# Tuning a minibinder against hypoxanthine phosphoribosyltransferase

The surface this binder covers is one face of a helix, together with the strand and loops beside it. Along the helix, greasy leucine and isoleucine side chains alternate with charged ones, and phenylalanines lie just off one end. The patch belongs to hypoxanthine phosphoribosyltransferase, a purine salvage enzyme, here from a bacterium of the FCB group.

Target sequence: MNKIKVEDKEFEIFLENDALNKRIRLLGIQINIDYEGKCPLFIGVLNGSFLFMADLIKEISLPCEVAFMRVASYEGTSSSGKVKELIGLPENIEGRDIIIVEDIVDTGLTLTHILKMIKEKNPASVKVSSLLLKPSALKYDIEELEYIGFEIPNEFVVGYGLDYNGLGRNLTDIYRATEA

The binder has 73 residues and meets the target with two helices and the loop that joins them.

Starting binder: GEDEEERRERRAEEIFRRIRRGFADLKDLRNRFNKYFFDADRVLQILKNLFERDLKDYPELQDAYDDALNDYN

Predicted starting complex, target first:
């Protein structure tokens, strides 16, 4: 089994890129069926989703739009004291069919906040595609999680957009941390 | 430009490739991952529904569909 180091941590191969590509093609088929006659807006949550988004879009045969956003935590303003913001979200998503694209969902806390903020802008629909899900870590019921690539154990992973301390996003495969 | 027969032939080739690749990809993922990680049965039903719609317009692909599905099973 192939092993690598990212900084001071050792990882071993977990999901090879060919398996990722095959699953993404199948997700594309599912989305093409579900959104027939529509023009979905895919919104990737940066930074981790960028490779998944790029490969997923190649499998979409519908007219579609692509945007990226990132979640920022912002300390107290005159309005609320505690704020999460969606930086890069298109100005008008009212009436649009939205597909949020994530690299991984573990607890679901961040995704729940994203969904609340997007729903407040009155889209026609909103669903989530996540390449990875850790079902044992999930703390929220998220019915919008429709297009899941792989359900994985509660392990730390890097590669294919996922990072460890900012590094490893450019690995073509997904690796999992070894404990020893 | 293409005439109508050429467009139909190109479309049939695209559908043929999609059928073969779809079932092959699914079979490989089914064999590599247990049902807990990946529900191949659900995806199989999605592929069958899609391809059976295509077969209504391209019945000449029925043998290819049957072969690919049989190879999957």
């Amino acid at each position: 089994m192939n092993k690598i180091k990212v900084e001071d941590k050792e990882f071993e191969i977990f999901l090879e890129n060919d398996a990722l590509n095959k699953r993404i093609r199948l997700l594309g088929i599912q989305i093409n069926i579900d959104y027939e006659g529509k023009c979905p807006l895919f919104i990737g949550v940066l930074n981790g989703s960028f490779l998944f988004m790029a490969d997923l879009i190649k499998e979409i045969s519908l007219p579609c739009e692509v945007a990226f956003m990132r979640v920022a935590s912002y300390e107290g303003t005159s309005s609320s004291g505690k704020v999460k913001e969606l930086i890069g979200l298109p100005e008008n998503i009212e009436g649009r069919d939205i597909i949020i694209v994530e690299d991984i969902v573990d607890t679901g806390l961040t995704l729940t906040h994203i969904l609340k903020m997007i729903k407040e802008k009155n889209p026609a629909s909103v669903k989530v595609s996540s390449l990875l899900l850790k079902p044992s870590a999930l703390k929220y019921d998220i019915e919008e999680l429709e297009y899941i690539g792989f359900e994985i154990p509660n392990e730390f992973v890097v590669g294919y957009g996922l990072d460890y301390n900012g590094l490893g996003r450019n690995l073509t495969d997904i690796y999992r941390a070894t404990e020893a | 430009g293409e005439d109508e027969e050429e467009r139909r032939e190109r479309r049939a080739e695209e559908i043929f490739r999609r059928i073969r690749r779809g079932f092959a990809d699914l079979k490989d993922l089914r064999n590599r991952f247990n049902k807990y990680f990946f529900d191949a049965d659900r995806v199989l039903q999605i592929l069958k529904n899609l391809f059976e719609r295509d077969l209504k317009d391209y019945p000449e692909l029925q043998d290819a569909y049957d072969d690919a599905l049989n190879d999957y099973n």

All structures and outcomes here are computed by a structural model, so they are plausible predictions that no measurement has checked. Each mutant is built on the best design so far, called the reference, and compared with it. Swaps always refer to binder residues.

## 1. Y36E

The binder's Y36 sits in the connecting loop and only grazes the target's E151. Looking at Y36E, the predicted binding verdict is favorable, and this mutant becomes the reference.

The new glutamate also just brushes E151. Elsewhere, binder D28 is no longer close to the like-charged target D18, and binder L47 loses touch with target L26. These shifts do not clearly explain the gain.

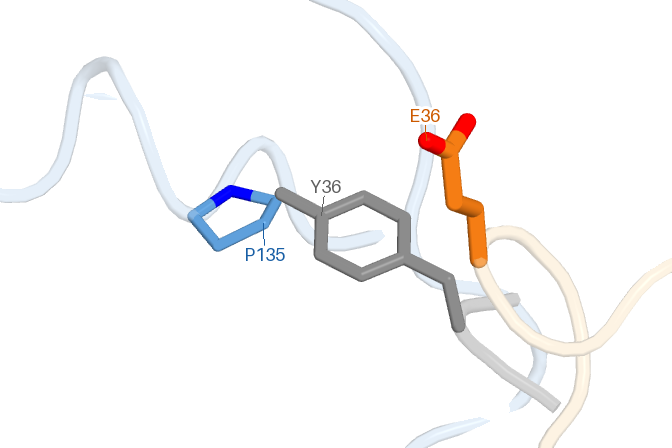
Y36E near target P135, with the old side chain in gray, the new one in orange and the target in blue. Each close-up shows one of several predicted models, with close polar atoms joined by dashes; a bond that most other predictions lack is treated as absent in the text.

## 2. L29I

On the binder's first helix, L29 rests against the target's A19, K22 and R23. What L29I does, basically, is reduce predicted binding, so the leucine stays.

Isoleucine keeps K22 and R23 and picks up target F150, but loses A19. It branches closer to the backbone than leucine does, which probably suits this stretch of the target helix less well.

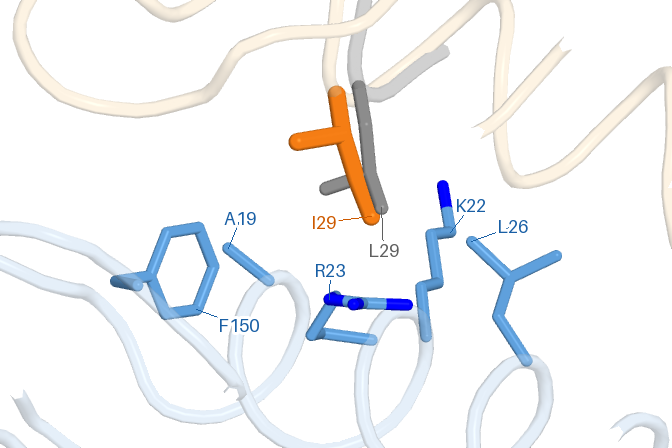
L29I among target A19, K22, R23, L26 and F150.

## 3. F38L

F38, in the binder's loop, lies against target R23 and F150. In terms of binding the target, F38L is predicted to make the binder far inferior to the reference.

The model cannot place this mutant reliably. Leucine is still hydrophobic, so the likely loss is the broad, flat ring, a shape well suited to lying against arginine and other aromatics.

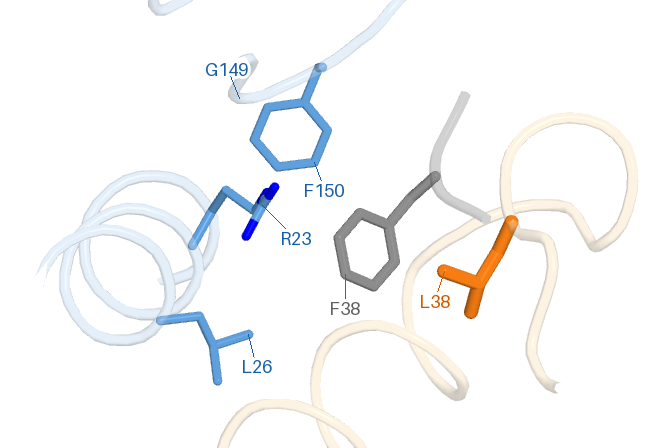
F38L laid onto the reference pose, with target R23, L26, G149 and F150.

## 4. L29S/F37Y

Binder L29 touches target A19, K22 and R23. The loop residue F37 leans on target F14 and P153 and makes a backbone-to-backbone hydrogen bond with E151. For L29S/F37Y, the computed verdict is strongly unfavorable.

No dependable binding arrangement emerges. Serine removes most of a hydrophobic side chain and tyrosine adds a polar hydroxyl, so either swap, or both, could be responsible.

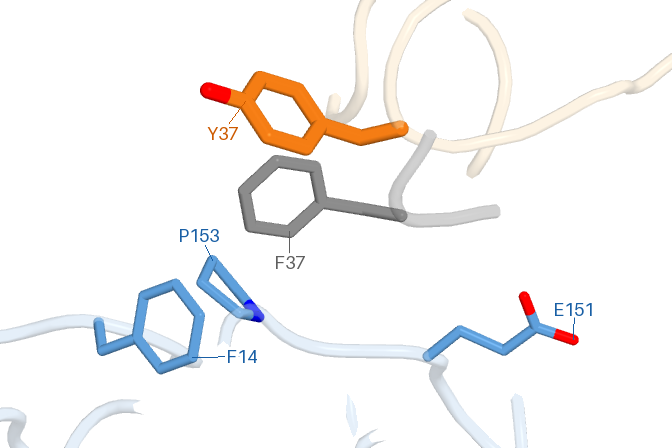
The F37Y swap laid onto the reference pose, with target F14, E151 and P153.

## 5. D3S

D3 lies near the binder's N terminus and has no lasting contact with the target. What D3S does is leave modelled binding about as it was, and the swap is not kept. Serine finds no steady partner either, as fits a position away from the interface.

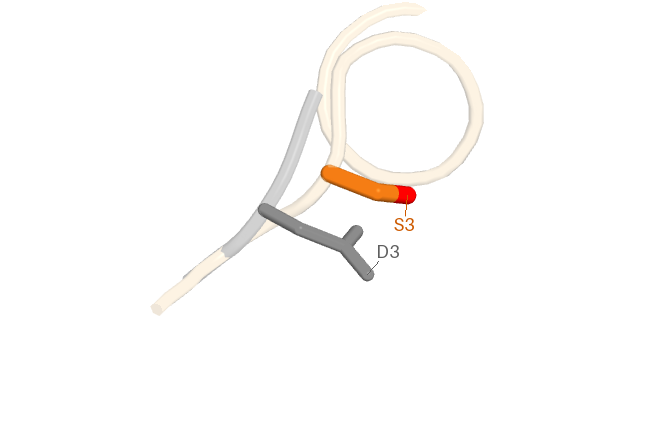
D3S, with no target residue near enough to draw.

## 6. F37I

Binder F37 lays its ring against target F14 and P153 while its backbone bonds to that of E151. In terms of expected binding, F37I makes the binder far superior to the reference. The new reference carries Y36E/F37I.

Isoleucine keeps F14 and the hydrogen bond but gives up P153, and binder D28 is again near target D18. Those contacts alone do not account for so large a gain. One possibility is that isoleucine, which favors extended backbones, steadies the loop in the shape needed to pair with E151.

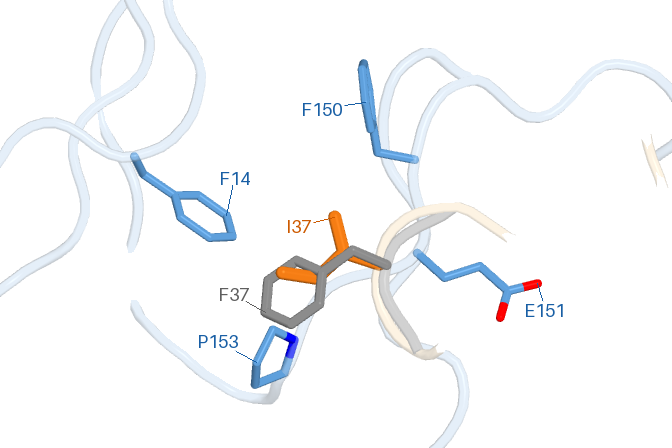
F37I beside target F14, F150, E151 and P153.

## 7. F16R

F16 is on the binder's first helix and makes no consistent contact with the target. Looking at F16R, the predicted verdict is neutral, and the reference stands.

Arginine does not engage the target either, which probably explains why such a big change in chemistry matters so little. Binder I37 gains contact with target F150, and binder D28 parts from target D18, without evident benefit.

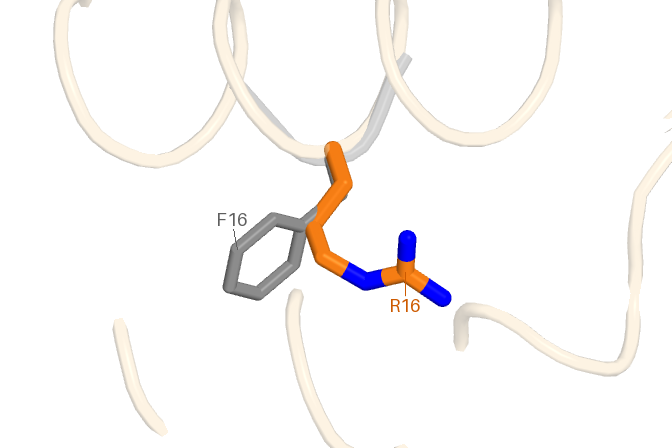
F16R, with no target residue within drawing range.

## 8. R18T

From the binder's first helix, R18 stretches across target I29 and I33. R18T basically leaves predicted binding where it was, so the reference is unchanged.

The shorter threonine reaches only I29. Binder R11 loses its salt bridge to target E36, while binder I37 picks up target F150. Arginine's length and charge appear dispensable at position 18.

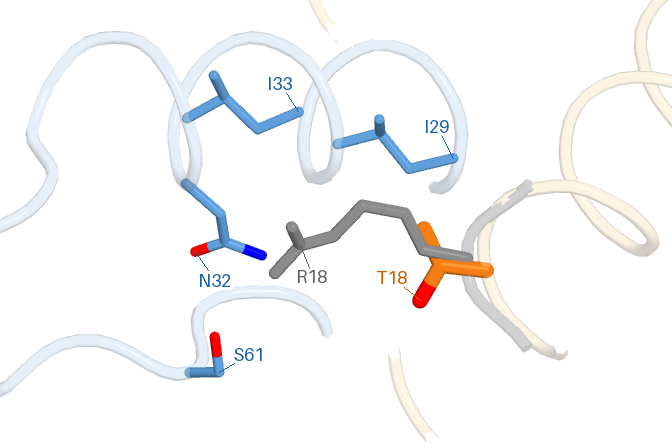
R18T with target I29, N32, I33 and S61.

## 9. F51L

F51, on the binder's second helix, also covers target I29 and I33. As a partner for the target, the F51L mutant is computed to be far inferior to the reference.

The model finds no convincing way to dock it. The smaller leucine may leave a gap over these isoleucines, or it may disturb how the binder's own helices fit together.

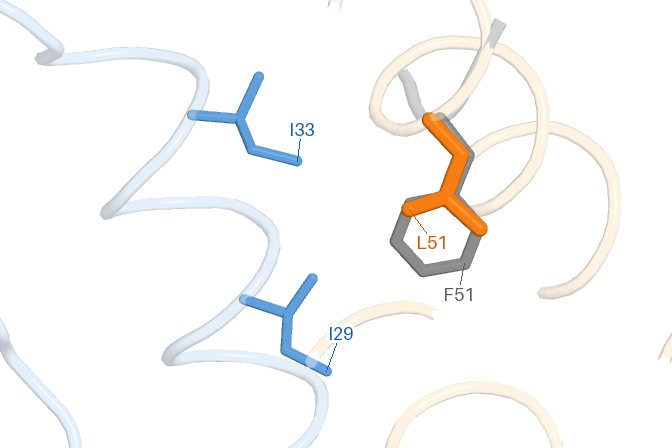
F51L laid onto the reference pose, with target I29 and I33.

## 10. D3S

D3S comes up again, now on the reference that includes F37I, where binder D3 still has no steady partner on the target. The predicted binding verdict is neutral, and the aspartate stays.

Serine remains out of contact. Binder I37 gains target F150, as it does with unrelated swaps, so this is probably a borderline contact that comes and goes.

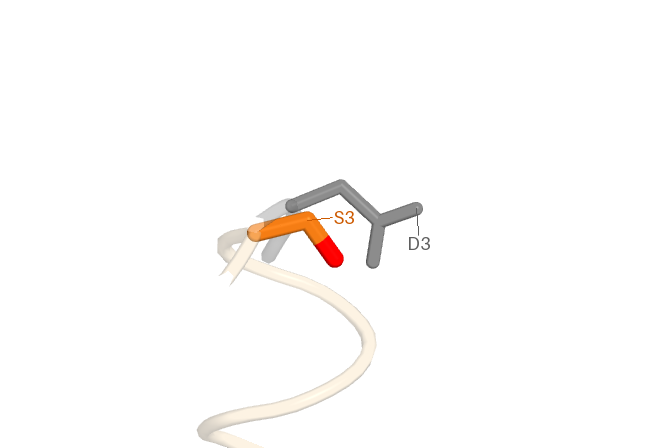
D3S, again with no target residue close enough to show.

## 11. F38Y

This swap adds a hydroxyl to binder F38, whose ring sits against target R23 and F150. What F38Y does is sharply reduce predicted binding.

The mutant has no trustworthy placement on the target. Since leucine also fares badly, the site seems to need a ring while lacking the room, or a hydrogen-bond partner, for a polar tip.

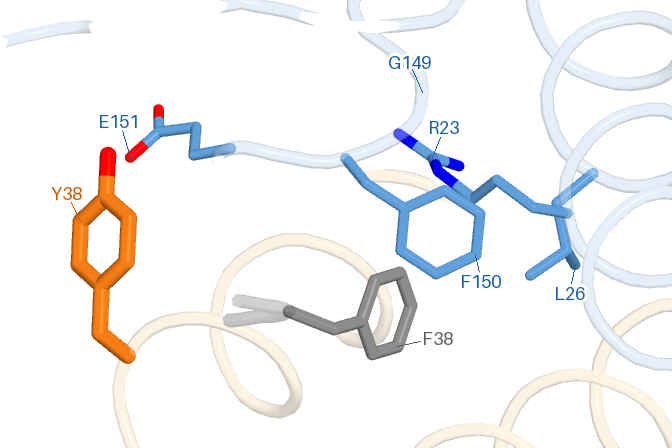
F38Y laid onto the reference pose, with target R23, L26, G149, F150 and E151.

## 12. L26F/F33E

The binder's L26, on the first helix, meets the target's own L26. Binder F33, in the loop, nestles against target L15, A19 and F150. In terms of modelled binding, L26F/F33E leaves the binder far behind the reference.

The complex is too uncertain to read contacts from. Glutamate would put a charge on a greasy patch, and phenylalanine could crowd the place where the leucines meet. Neither swap is tested alone, so the blame cannot be divided.

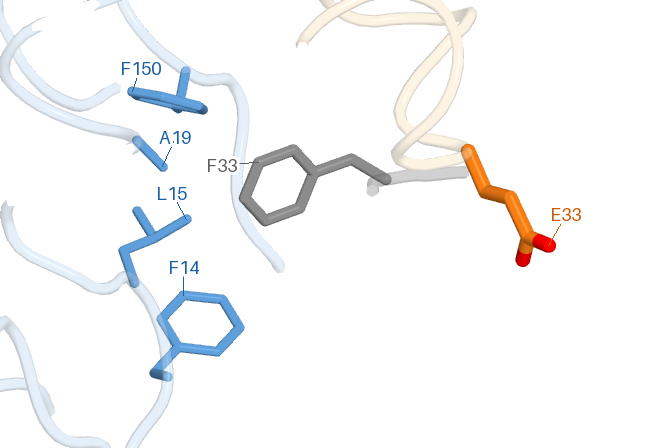
The F33E swap with target F14, L15, A19 and F150.

## 13. R18I

This swap puts a hydrophobic side chain where binder R18 spans target I29 and I33. Looking at R18I, the computed verdict is neutral, and it is not carried forward.

Like threonine, isoleucine touches only I29. Salt bridges from binder R11 to target E36 and from binder R53 to target D34 drop away, and binder I37 gains target F150. Position 18 seems to tolerate quite different side chains.

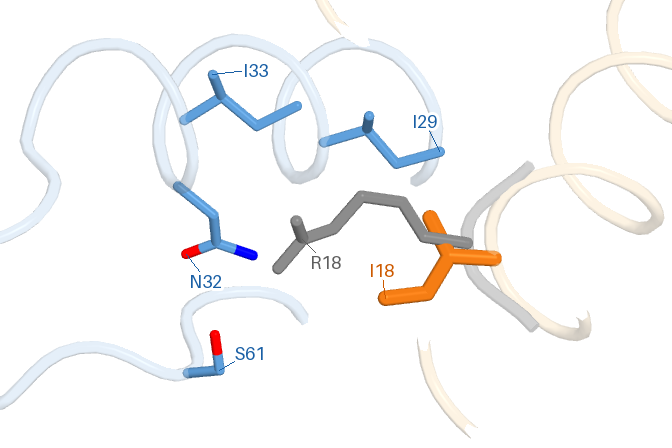
R18I with target I29, N32, I33 and S61.

## 14. F38A

Here binder F38, the ring against target R23 and F150, is cut back to a methyl group. What F38A does, basically, is lower expected binding by a wide margin.

The model cannot settle on a bound position. Alanine presumably leaves empty most of the space that the ring fills.

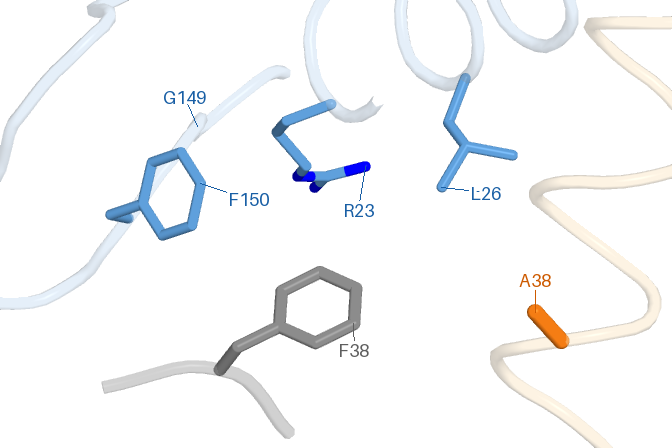
F38A laid onto the reference pose, with target R23, L26, G149 and F150.

## 15. F38T

Threonine brings a small, branched, partly polar side chain to where binder F38 meets target R23 and F150. For binding the target, F38T is predicted to be far inferior to the reference.

Again there is no reliable complex. Together with leucine, tyrosine and alanine, this suggests a site that needs both the size of phenylalanine and its wholly nonpolar ring.

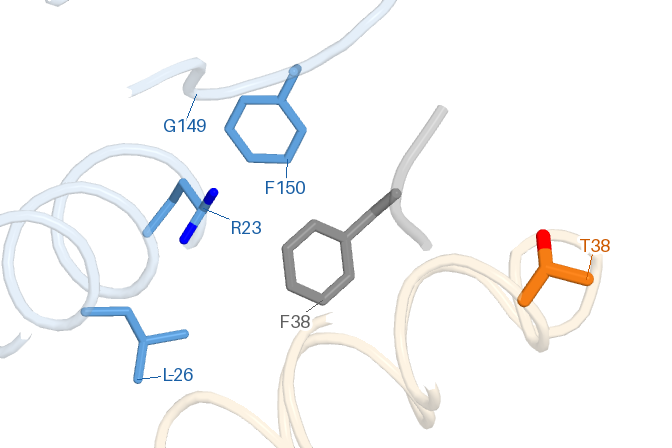
F38T laid onto the reference pose, with target R23, L26, G149 and F150.

## 16. E36D

Binder E36, inherited from the first mutant, only skims target E151. Aspartate keeps its charge on a side chain one carbon shorter. The predicted verdict on E36D is strongly unfavorable, and glutamate stays.

The mutant cannot be placed with confidence, which so faint a contact does not explain. Tyrosine and glutamate are both accepted here, so charge alone is an unlikely cause. Aspartate has different backbone preferences and may distort the loop that presents I37 and F38.

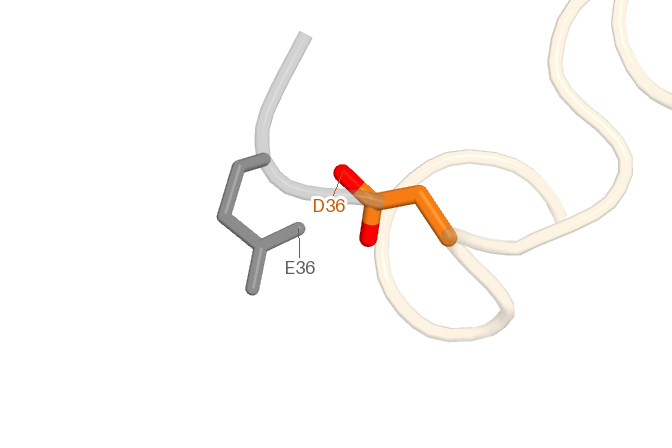
E36D laid onto the reference pose, with no target residue near enough to draw.

## 17. R18T/D54L

Binder R18 lies across target I29 and I33, while D54, on the second helix, sits near the like-charged target E36. What R18T/D54L does is boost predicted binding, and both swaps join the reference.

T18 touches target I29, and L54 settles against target I33. Elsewhere, binder I37 gains target F150, binder R21 no longer rests on target R25, and binder D28 parts from target D18. Because R18T alone is neutral on the same reference, D54L probably supplies the gain, trading charge repulsion for a hydrophobic contact.

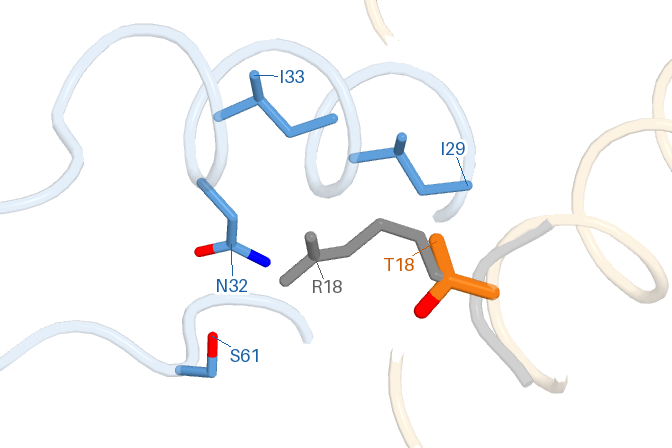
The R18T swap of this pair, with target I29, N32, I33 and S61.

## What this target wants from a binder

The best design overall carries R18T/Y36E/F37I/D54L. It is predicted to bind far better than the start, and its interface is modelled with confidence.

Final binder: GEDEEERRERRAEEIFRTIRRGFADLKDLRNRFNKEIFDADRVLQILKNLFERLLKDYPELQDAYDDALNDYN

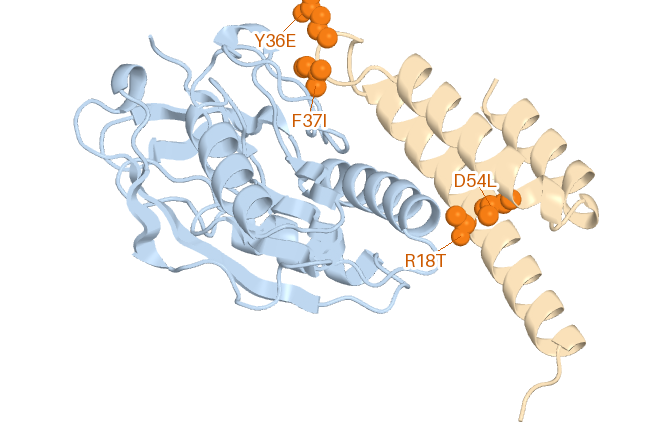
The whole final complex, with the target in pale blue, the binder in pale orange and side chains that differ from the start as orange spheres.

The predictions favor a binder loop that fits closely around target F14, R23 and F150. That means phenylalanine at binder position 38, and isoleucine at 37 with its backbone bonded to target E151. Glutamate is the best of the residues tried at binder position 36, although it hardly touches the target.

Along the target helix, they favor hydrophobic side chains of particular shapes: binder L29 over target A19, K22 and R23, binder F51 over target I29 and I33, and binder L54 against I33. The binder's L26 and F33 look worth keeping too, though they are only changed together. Salt bridges line this core, including binder D25 to target R25, binder D28 to target K22, and binder R32 to target E16 and D18, but no swap tests these directly.

Binder positions 3, 16 and 18 appear indifferent to the swaps tried. The predictions argue against shrinking F38 or F51, adding a hydroxyl at 38, or using isoleucine at 29 or aspartate at 36. They probably also disfavor an acidic residue at 54, next to the target's E36.